# Mutating a nanobody against a Frigidibacter DUF982 protein

The target is a DUF982 domain-containing protein from Frigidibacter.

Target sequence: MADWIKAVRLADDHGGRGILSVRGPVQAEVLMSSDRWPGVEGQKMSEARRLNLFAITGLVADEVARNAFVAAAREGGLRIIES

Starting nanobody, numbered sequentially along the chain: QVQLVESGGGLVQAGASLRLSCAASGSLSTYKILMMGWYRQAPGKQRELVAAIPAEDDKTNYADSVKGRFTISRDRAKNMVYLQMNSLKPEDTAVYYCNFLIRRGDRIFTSWGQGTQVTVSS

The predicted pose of the binder on its target:
Amino acid sequence: MADWIKAVRLADDHGGRGILSVRGPVQAEVLMSSDRWPGVEGQKMSEARRLNLFAITGLVADEVARNAFVAAAREGGLRIIES
Amino acid sequence: QVQLVESGGGLVQAGASLRLSCAASGSLSTYKILMMGWYRQAPGKQRELVAAIPAEDDKTNYADSVKGRFTISRDRAKNMVYLQMNSLKPEDTAVYYCNFLIRRGDRIFTSWGQGTQVTVSS
Repeated sequence: MADWIKAVRLADDHGGRGILSVRGPVQAEVLMSSDRWPGVEGQKMSEARRLNLFAITGLVADEVARNAFVAAAREGGLRIIES
Repeated sequence: QVQLVESGGGLVQAGASLRLSCAASGSLSTYKILMMGWYRQAPGKQRELVAAIPAEDDKTNYADSVKGRFTISRDRAKNMVYLQMNSLKPEDTAVYYCNFLIRRGDRIFTSWGQGTQVTVSS
């Protein structure tokens, strides 16, 4: 299982948790399934969890899982930090 | 480590049914199973999803080509996963693989069986 070429960096402007850096589908699933997920849960999160599990099995391209994770983060109210 | 063994494959005529089984063994008590699935690979083709079921909910995922004909199910007590294949077509001919996604702490591992051949003659 390879990390994404470009990590997803997240800011929770309201939670004070600083910047989270997520480097691949394994870290994404661990974060989304834990109490540490700072965002609001929704339909995009459910889809992202499914696609990230499929990416770990090699069924889905890693970047498809990354895009789904970004959508889930935005749904949850998190800001994506470019570079 | 977790070992997966598939069984139930064979040669059948179009229209027949088969039930595939996947037995998981090994260090299962130290892992959390996240997802179980069946995949297949025909000669010269890439391995493709047939059916998958997450361990914590029953929202199954099926390839369009098998919807309505195949059913994934599980037996939690026996650590078994099944694929009921009805109305088999020659296009279903492939090696069928079982796959488990397994978590321990912050790590996720994938485990694959060695496969079972299903051949559907016209």

Every structure and effect described here comes from computational prediction, and no binding has been measured.

## Round 1: I108R

In the starting design, our first reference, CDR3 residue I108 rests against the target's V26, E29 and I56. Mutating it to arginine is predicted to diminish binding, so the reference stands. The variant cannot be placed reliably on the target. Although E29 offers an opposite charge, V26 and I56 are greasy, and a long charged side chain probably suits them poorly.

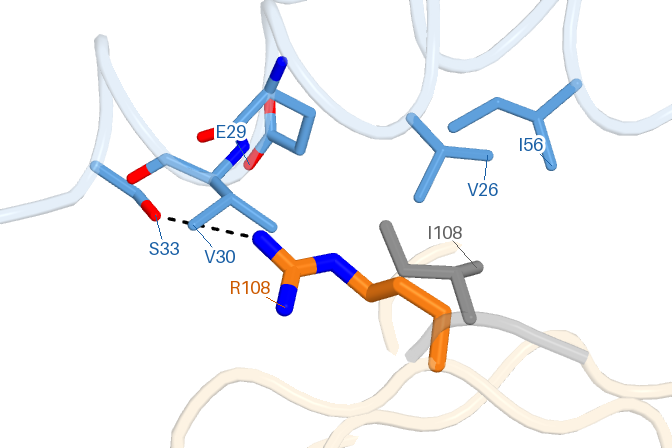
I108R beside target V26, E29, V30, S33 and I56, with the old side chain gray, the new one orange and target residues blue. Each close-up shows one of several predicted models, with close polar atoms joined by dashes; the text follows the consensus of the predictions, so the two can differ.

## Round 2: M35I, P54L, K59V

M35 in CDR1 lies against target L53 and F54, while P54 and K59 in CDR2 make no consistent contact. With all three mutated, predicted affinity is about the same, and none is kept.

The nanobody shifts. I35 meets target L53 and T57, L54 covers R50, L53 and F54, and V59 reaches R50 and F54. The binder's D57 also forms a salt bridge with target R50. However, its Y39 leaves target L59, its L101 leaves L53 and T57, and its K32 approaches the like-charged R49. The gains and losses may simply cancel.

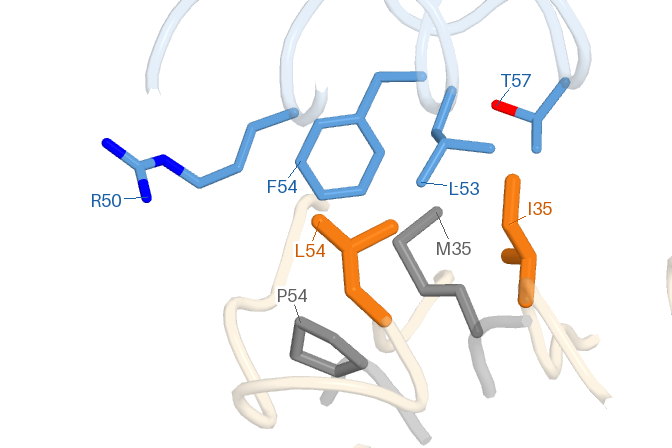
M35I and P54L with target R50, L53, F54 and T57.

## Round 3: R103L

R103 in CDR3 leans on target V30 and hydrogen-bonds to S33. Leucine here gives a predicted loss and is dropped. No dependable binding arrangement emerges. Leucine cannot make the hydrogen bond, so this spot may prefer a polar side chain.

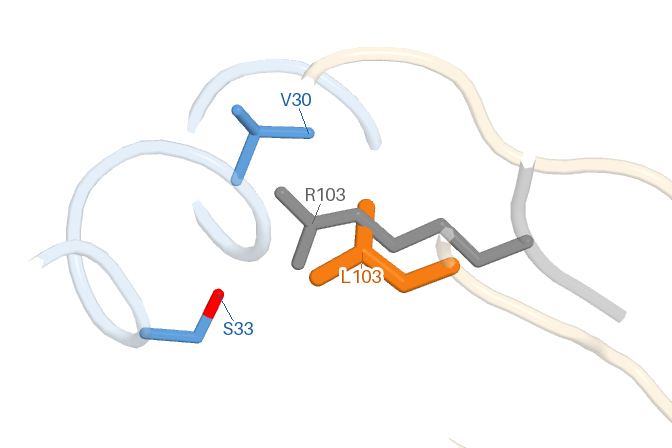
R103L next to target V30 and S33.

## Round 4: P54L, K59V, R103Q, I108V

Two CDR2 residues without lasting contacts, P54 and K59, change together with R103, which touches target V30 and S33, and I108, which touches V26, E29 and I56. The set is predicted to strengthen binding and becomes the reference.

The nanobody repositions, putting L54 on target R50, L53 and F54, and V59 on F54. CDR3 loosens: Q103 only grazes V30 and S33, and V108 keeps just V26. The binder's M35 and L49 pick up target T57, while its Y39 and L101 lose the same contacts as in round 2. New hydrophobic cover around target F54 plausibly helps, but round 2 also contained both CDR2 mutations, so the credit belongs to the combination.

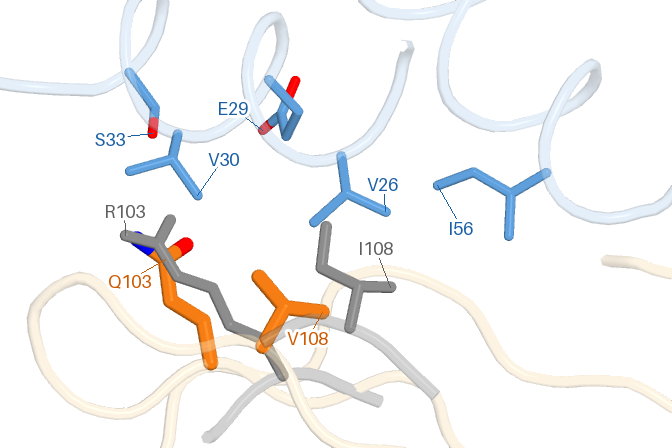
I108V and R103Q among target V26, E29, V30, S33 and I56.

## Round 5: L54I

The binder's L54 sits on target R50, L53 and F54. Predicted affinity is lower with isoleucine, and leucine stays. I54 touches the same three residues, so the contacts alone do not explain the result. Branching closer to the backbone may make for a poorer fit.

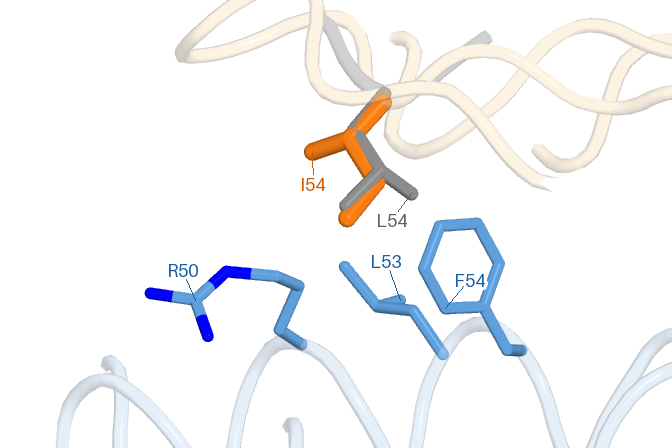
L54I against target R50, L53 and F54.

## Round 6: L34N

L34 in CDR1 contacts target L53. Its replacement by asparagine is predicted to destabilize the complex and is not retained. N34 still reaches L53, and the binder's K32 gains a salt bridge to target E29. That apparently fails to compensate for putting a short polar amide against a hydrophobic neighbor.

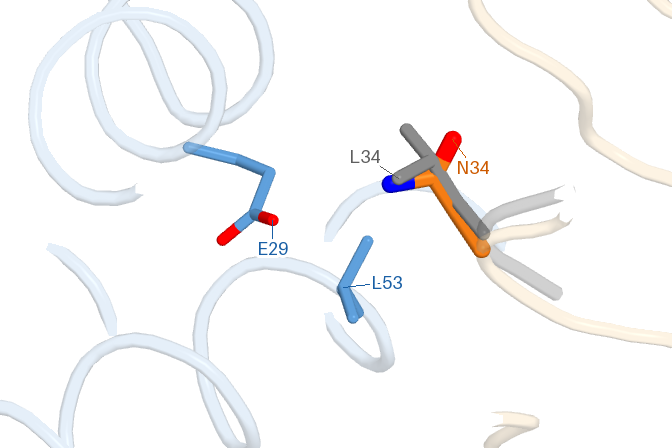
L34N near target E29 and L53.

## Round 7: M35L, D106S

The binder's M35 now touches target L53, F54 and T57, and D106 in CDR3 forms a salt bridge with target R36. The pair of mutations leaves predicted binding essentially unchanged, so we keep the reference. L35 preserves all three contacts, while S106 gives up the bridge and merely brushes V30. Leucine seems a fair substitute for methionine, and the bridge may contribute little, though opposing effects could be hidden.

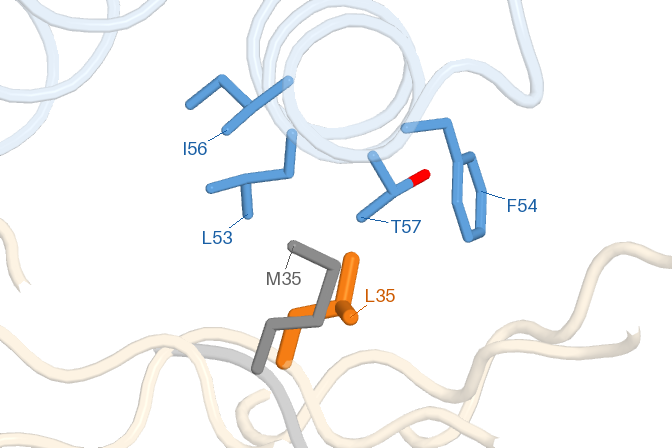
M35L with target L53, F54, I56 and T57.

## Round 8: L34K, M35I

These adjacent CDR1 residues both touch target L53, with M35 extending to F54 and T57. Together the mutations are predicted to boost binding, and both are carried forward.

K34 lies along target E29 and forms a salt bridge with it, though it also comes near the positive R49. Meanwhile the binder's K32 loses its own close approach to R49. I35 holds L53 and T57. Lysine's reach and charge offer an attractive explanation, but neither mutation is tested alone.

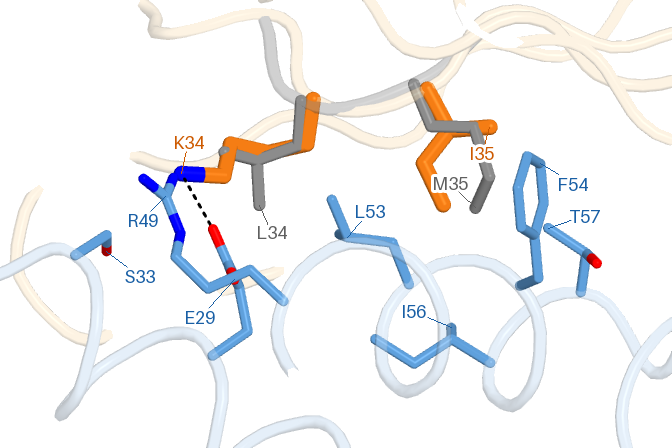
L34K and M35I amid target E29, S33, R49, L53, F54, I56 and T57.

## Round 9: K34Y, E56Q, N61S

The binder's K34 pairs with target E29, its E56 in CDR2 pairs with R49, and its N61 touches F54 and L59. Changing all three brings a large predicted loss, and the reference holds. Y34 contacts L53 instead, Q56 has no regular partner, and S61 retains only F54. Two salt bridges and a contact with L59 disappear at once, which could account for the drop without telling us which matters most.

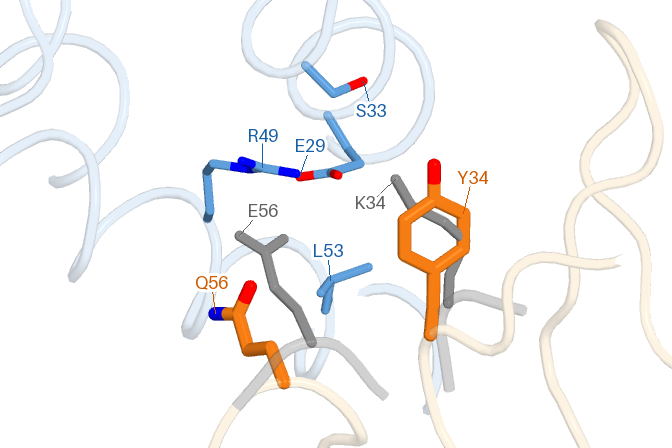
K34Y and E56Q with target E29, S33, R49 and L53.

## Round 10: E56R

Here the binder's E56, salt-bridged to target R49, has its charge reversed. The mutation is predicted to stabilize the complex, making this the new reference.

R56 forms a salt bridge with E41 in a target loop and lies against R49, despite the nearby positive charges of R49 and R50. Arginine's length probably lets it reach the new partner while adding contact along the way. Judging this position by its old partner's charge would have misled us.

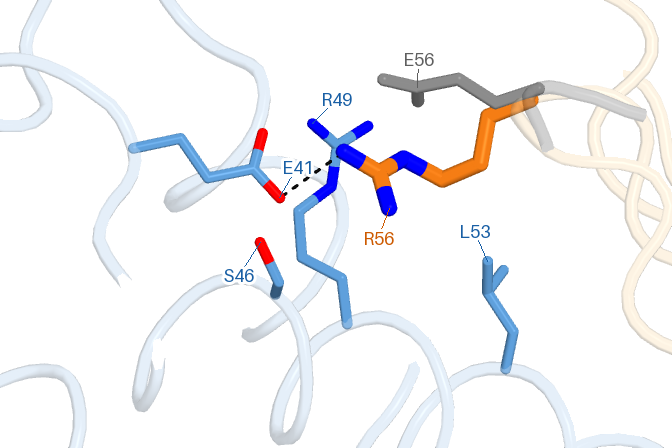
E56R among target E41, S46, R49 and L53.

## Round 11: N61K

N61 in CDR2 rests on target F54 and L59. Lysine makes no appreciable difference to predicted affinity, and asparagine remains. K61 keeps both contacts and extends to V60. Any benefit from that reach may be offset by bringing a charge to a hydrophobic surface.

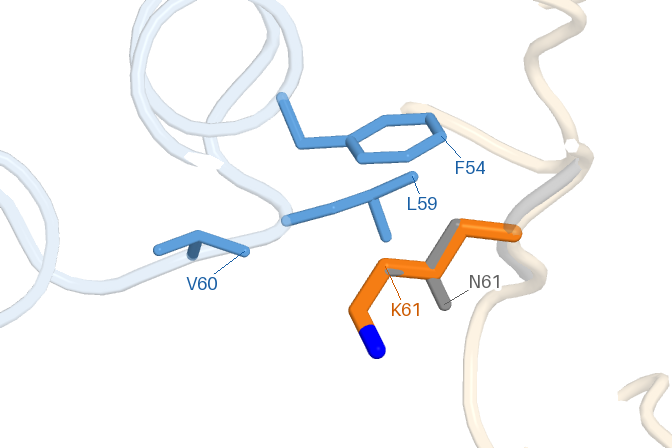
N61K beside target F54, L59 and V60.

## Round 12: I102L, D106S, T110D

All three mutations are in CDR3, where I102 and T110 have no persistent target contact and D106 now only skims target V30. The result is a predicted gain, and all three join the reference. L102 still has no partner, S106 skims V30, and D110 comes just within reach of target M1. These contacts do not explain the improvement. An effect on the loop's conformation is possible, but we cannot assign it to one mutation.

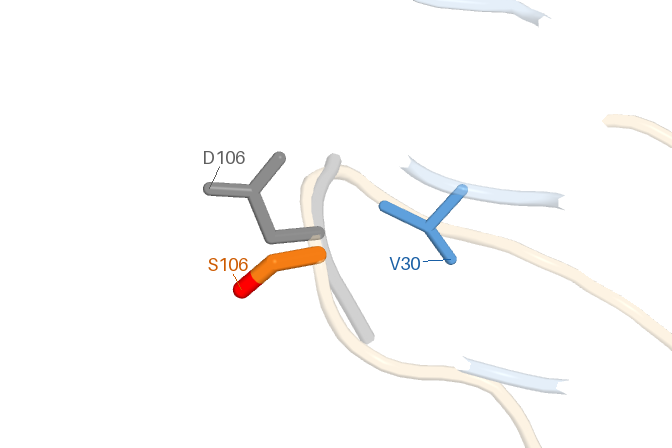
D106S near target V30.

## Round 13: D57H, T60F, N61L, L101F

In CDR2, D57 is salt-bridged to target R50, T60 lightly touches F54, and N61 contacts F54 and L59. L101 in CDR3 meets target I56. Mutating the four is predicted to weaken binding sharply, and they are discarded. The variant's position on the target becomes uncertain. Loss of the salt bridge and crowding by two new phenylalanines are both plausible causes.

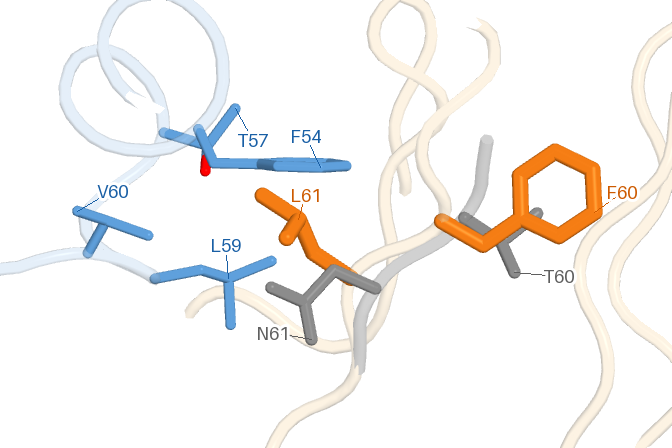
N61L and T60F, overlaid on the reference pose, with target F54, T57, L59 and V60.

## Round 14: I35E, L54V, V108A

Each mutation replaces a hydrophobic contact: the binder's I35 on target L53 and T57, L54 on R50, L53 and F54, and V108 on V26. Predicted affinity is far lower, so the reference is unchanged. The model finds no convincing placement. Adding a charge beside target L53 while shortening two other side chains probably undermines the nonpolar interface in several places.

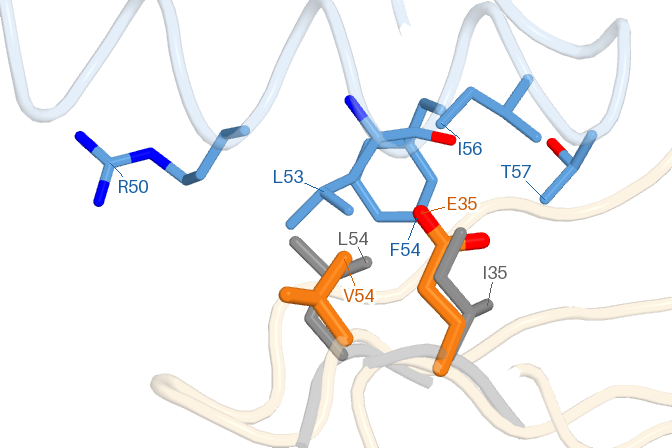
I35E and L54V, superimposed on the reference pose, with target R50, L53, F54, I56 and T57.

## Round 15: I35N

The binder's I35 nestles against target L53 and T57. Asparagine is predicted to diminish binding and is set aside. N35 still touches L53 and hydrogen-bonds to its backbone, and the binder's K34 now reaches L53 too, but the T57 contact is gone. The hydrogen bond seems a poor exchange for hydrophobic packing.

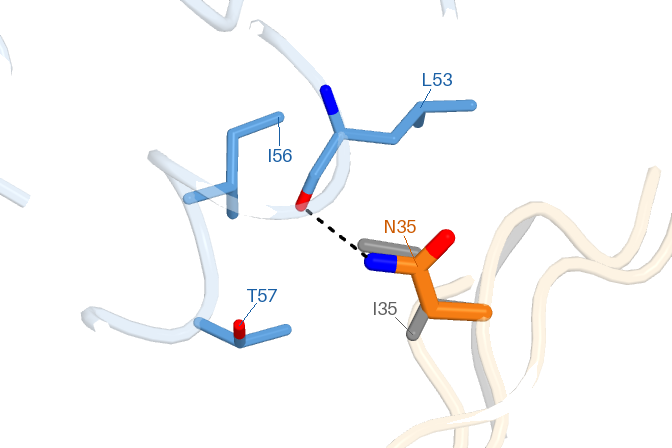
I35N against target L53, I56 and T57.

## Round 16: L54Y, D57N, N61F, D110N

The binder's L54 covers target R50, L53 and F54, D57 pairs with R50, N61 meets F54 and L59, and D110 grazes M1. This combination is predicted to destabilize the complex severely, and we do not keep it. No trustworthy pose results. As in round 13, the acid facing R50 is removed while aromatic bulk is added, so the two effects remain entangled.

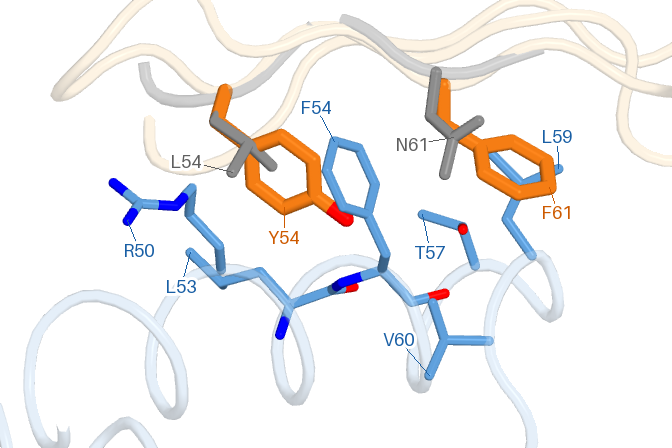
L54Y and N61F, laid onto the reference pose, with target R50, L53, F54, T57, L59 and V60.

## Round 17: I35E

Glutamate now replaces the binder's I35, which touches target L53 and T57, with nothing else changed. The predicted loss is large, and isoleucine stays. The variant has no well-defined place on the target, so this mutation alone could account for round 14. Methionine, leucine and isoleucine are tolerated here, asparagine less so and glutamate least, consistent with a growing cost of burying polar groups.

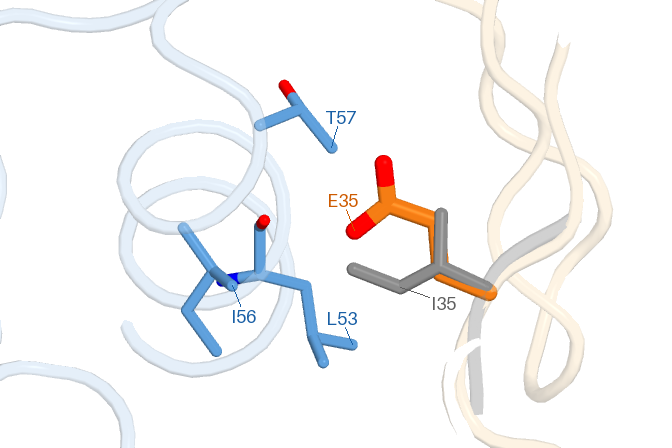
I35E, overlaid on the reference pose, with target L53, I56 and T57.

## Round 18: V59M, N61I

In CDR2, V59 now contacts target R50 and F54, and N61 contacts F54 and L59. The two mutations are predicted to weaken binding greatly, and neither is adopted. The nanobody shifts: I61 keeps both partners, but M59 has only glancing contact with R50 and F54, and the binder's A52 loses F54. The fit around target F54 appears to depend on shape as well as hydrophobicity.

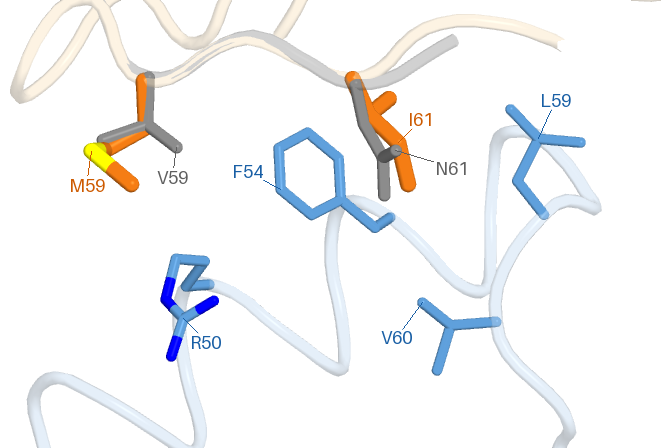
N61I and V59M around target R50, F54, L59 and V60.

## The resulting design

The best design is the reference from round 12, carrying L34K, M35I, P54L, E56R, K59V, I102L, R103Q, D106S, I108V and T110D. Its interface is modelled with confidence, and its predicted affinity is far higher than the starting nanobody's.

Final sequence: QVQLVESGGGLVQAGASLRLSCAASGSLSTYKIKIMGWYRQAPGKQRELVAAILARDDVTNYADSVKGRFTISRDRAKNMVYLQMNSLKPEDTAVYYCNFLLQRGSRVFDSWGQGTQVTVSS

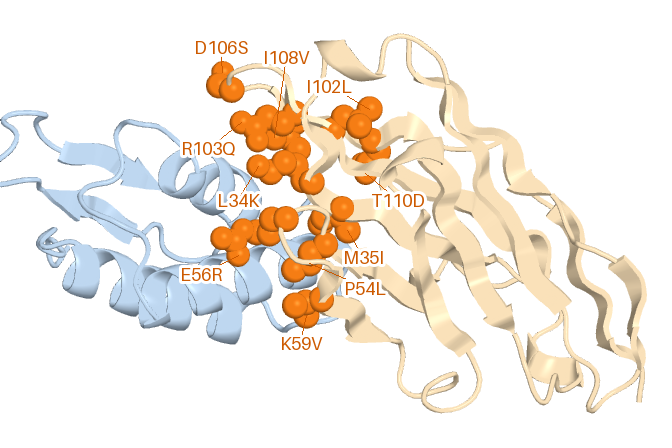
The whole final complex, with the target pale blue, the binder pale orange and the side chains that differ from the start as orange spheres.

## What this target wants from a binder

The predictions favor closely fitted aliphatic side chains on the helical patch formed by target L53, F54, I56 and T57. Binder position 35 should be hydrophobic, and position 54 does better with leucine than isoleucine. The binder's A52, V59 and N61 surround target F54, framework L49 covers T57 and L59, and L101 and V108 meet I56 and V26 respectively.

Around that patch, the favored design makes three salt bridges, from binder K34, R56 and D57 to target E29, E41 and R50 respectively. Only R56 is supported by a single mutation at its position.

The predictions argue against polar or charged residues at binder position 35 and asparagine at 34, and, in the starting design, against arginine at 108 and leucine at 103. Combinations that add aromatic bulk to CDR2 while removing D57, or that reshape positions 59 and 61 together, also fare badly, though their individual mutations remain unresolved.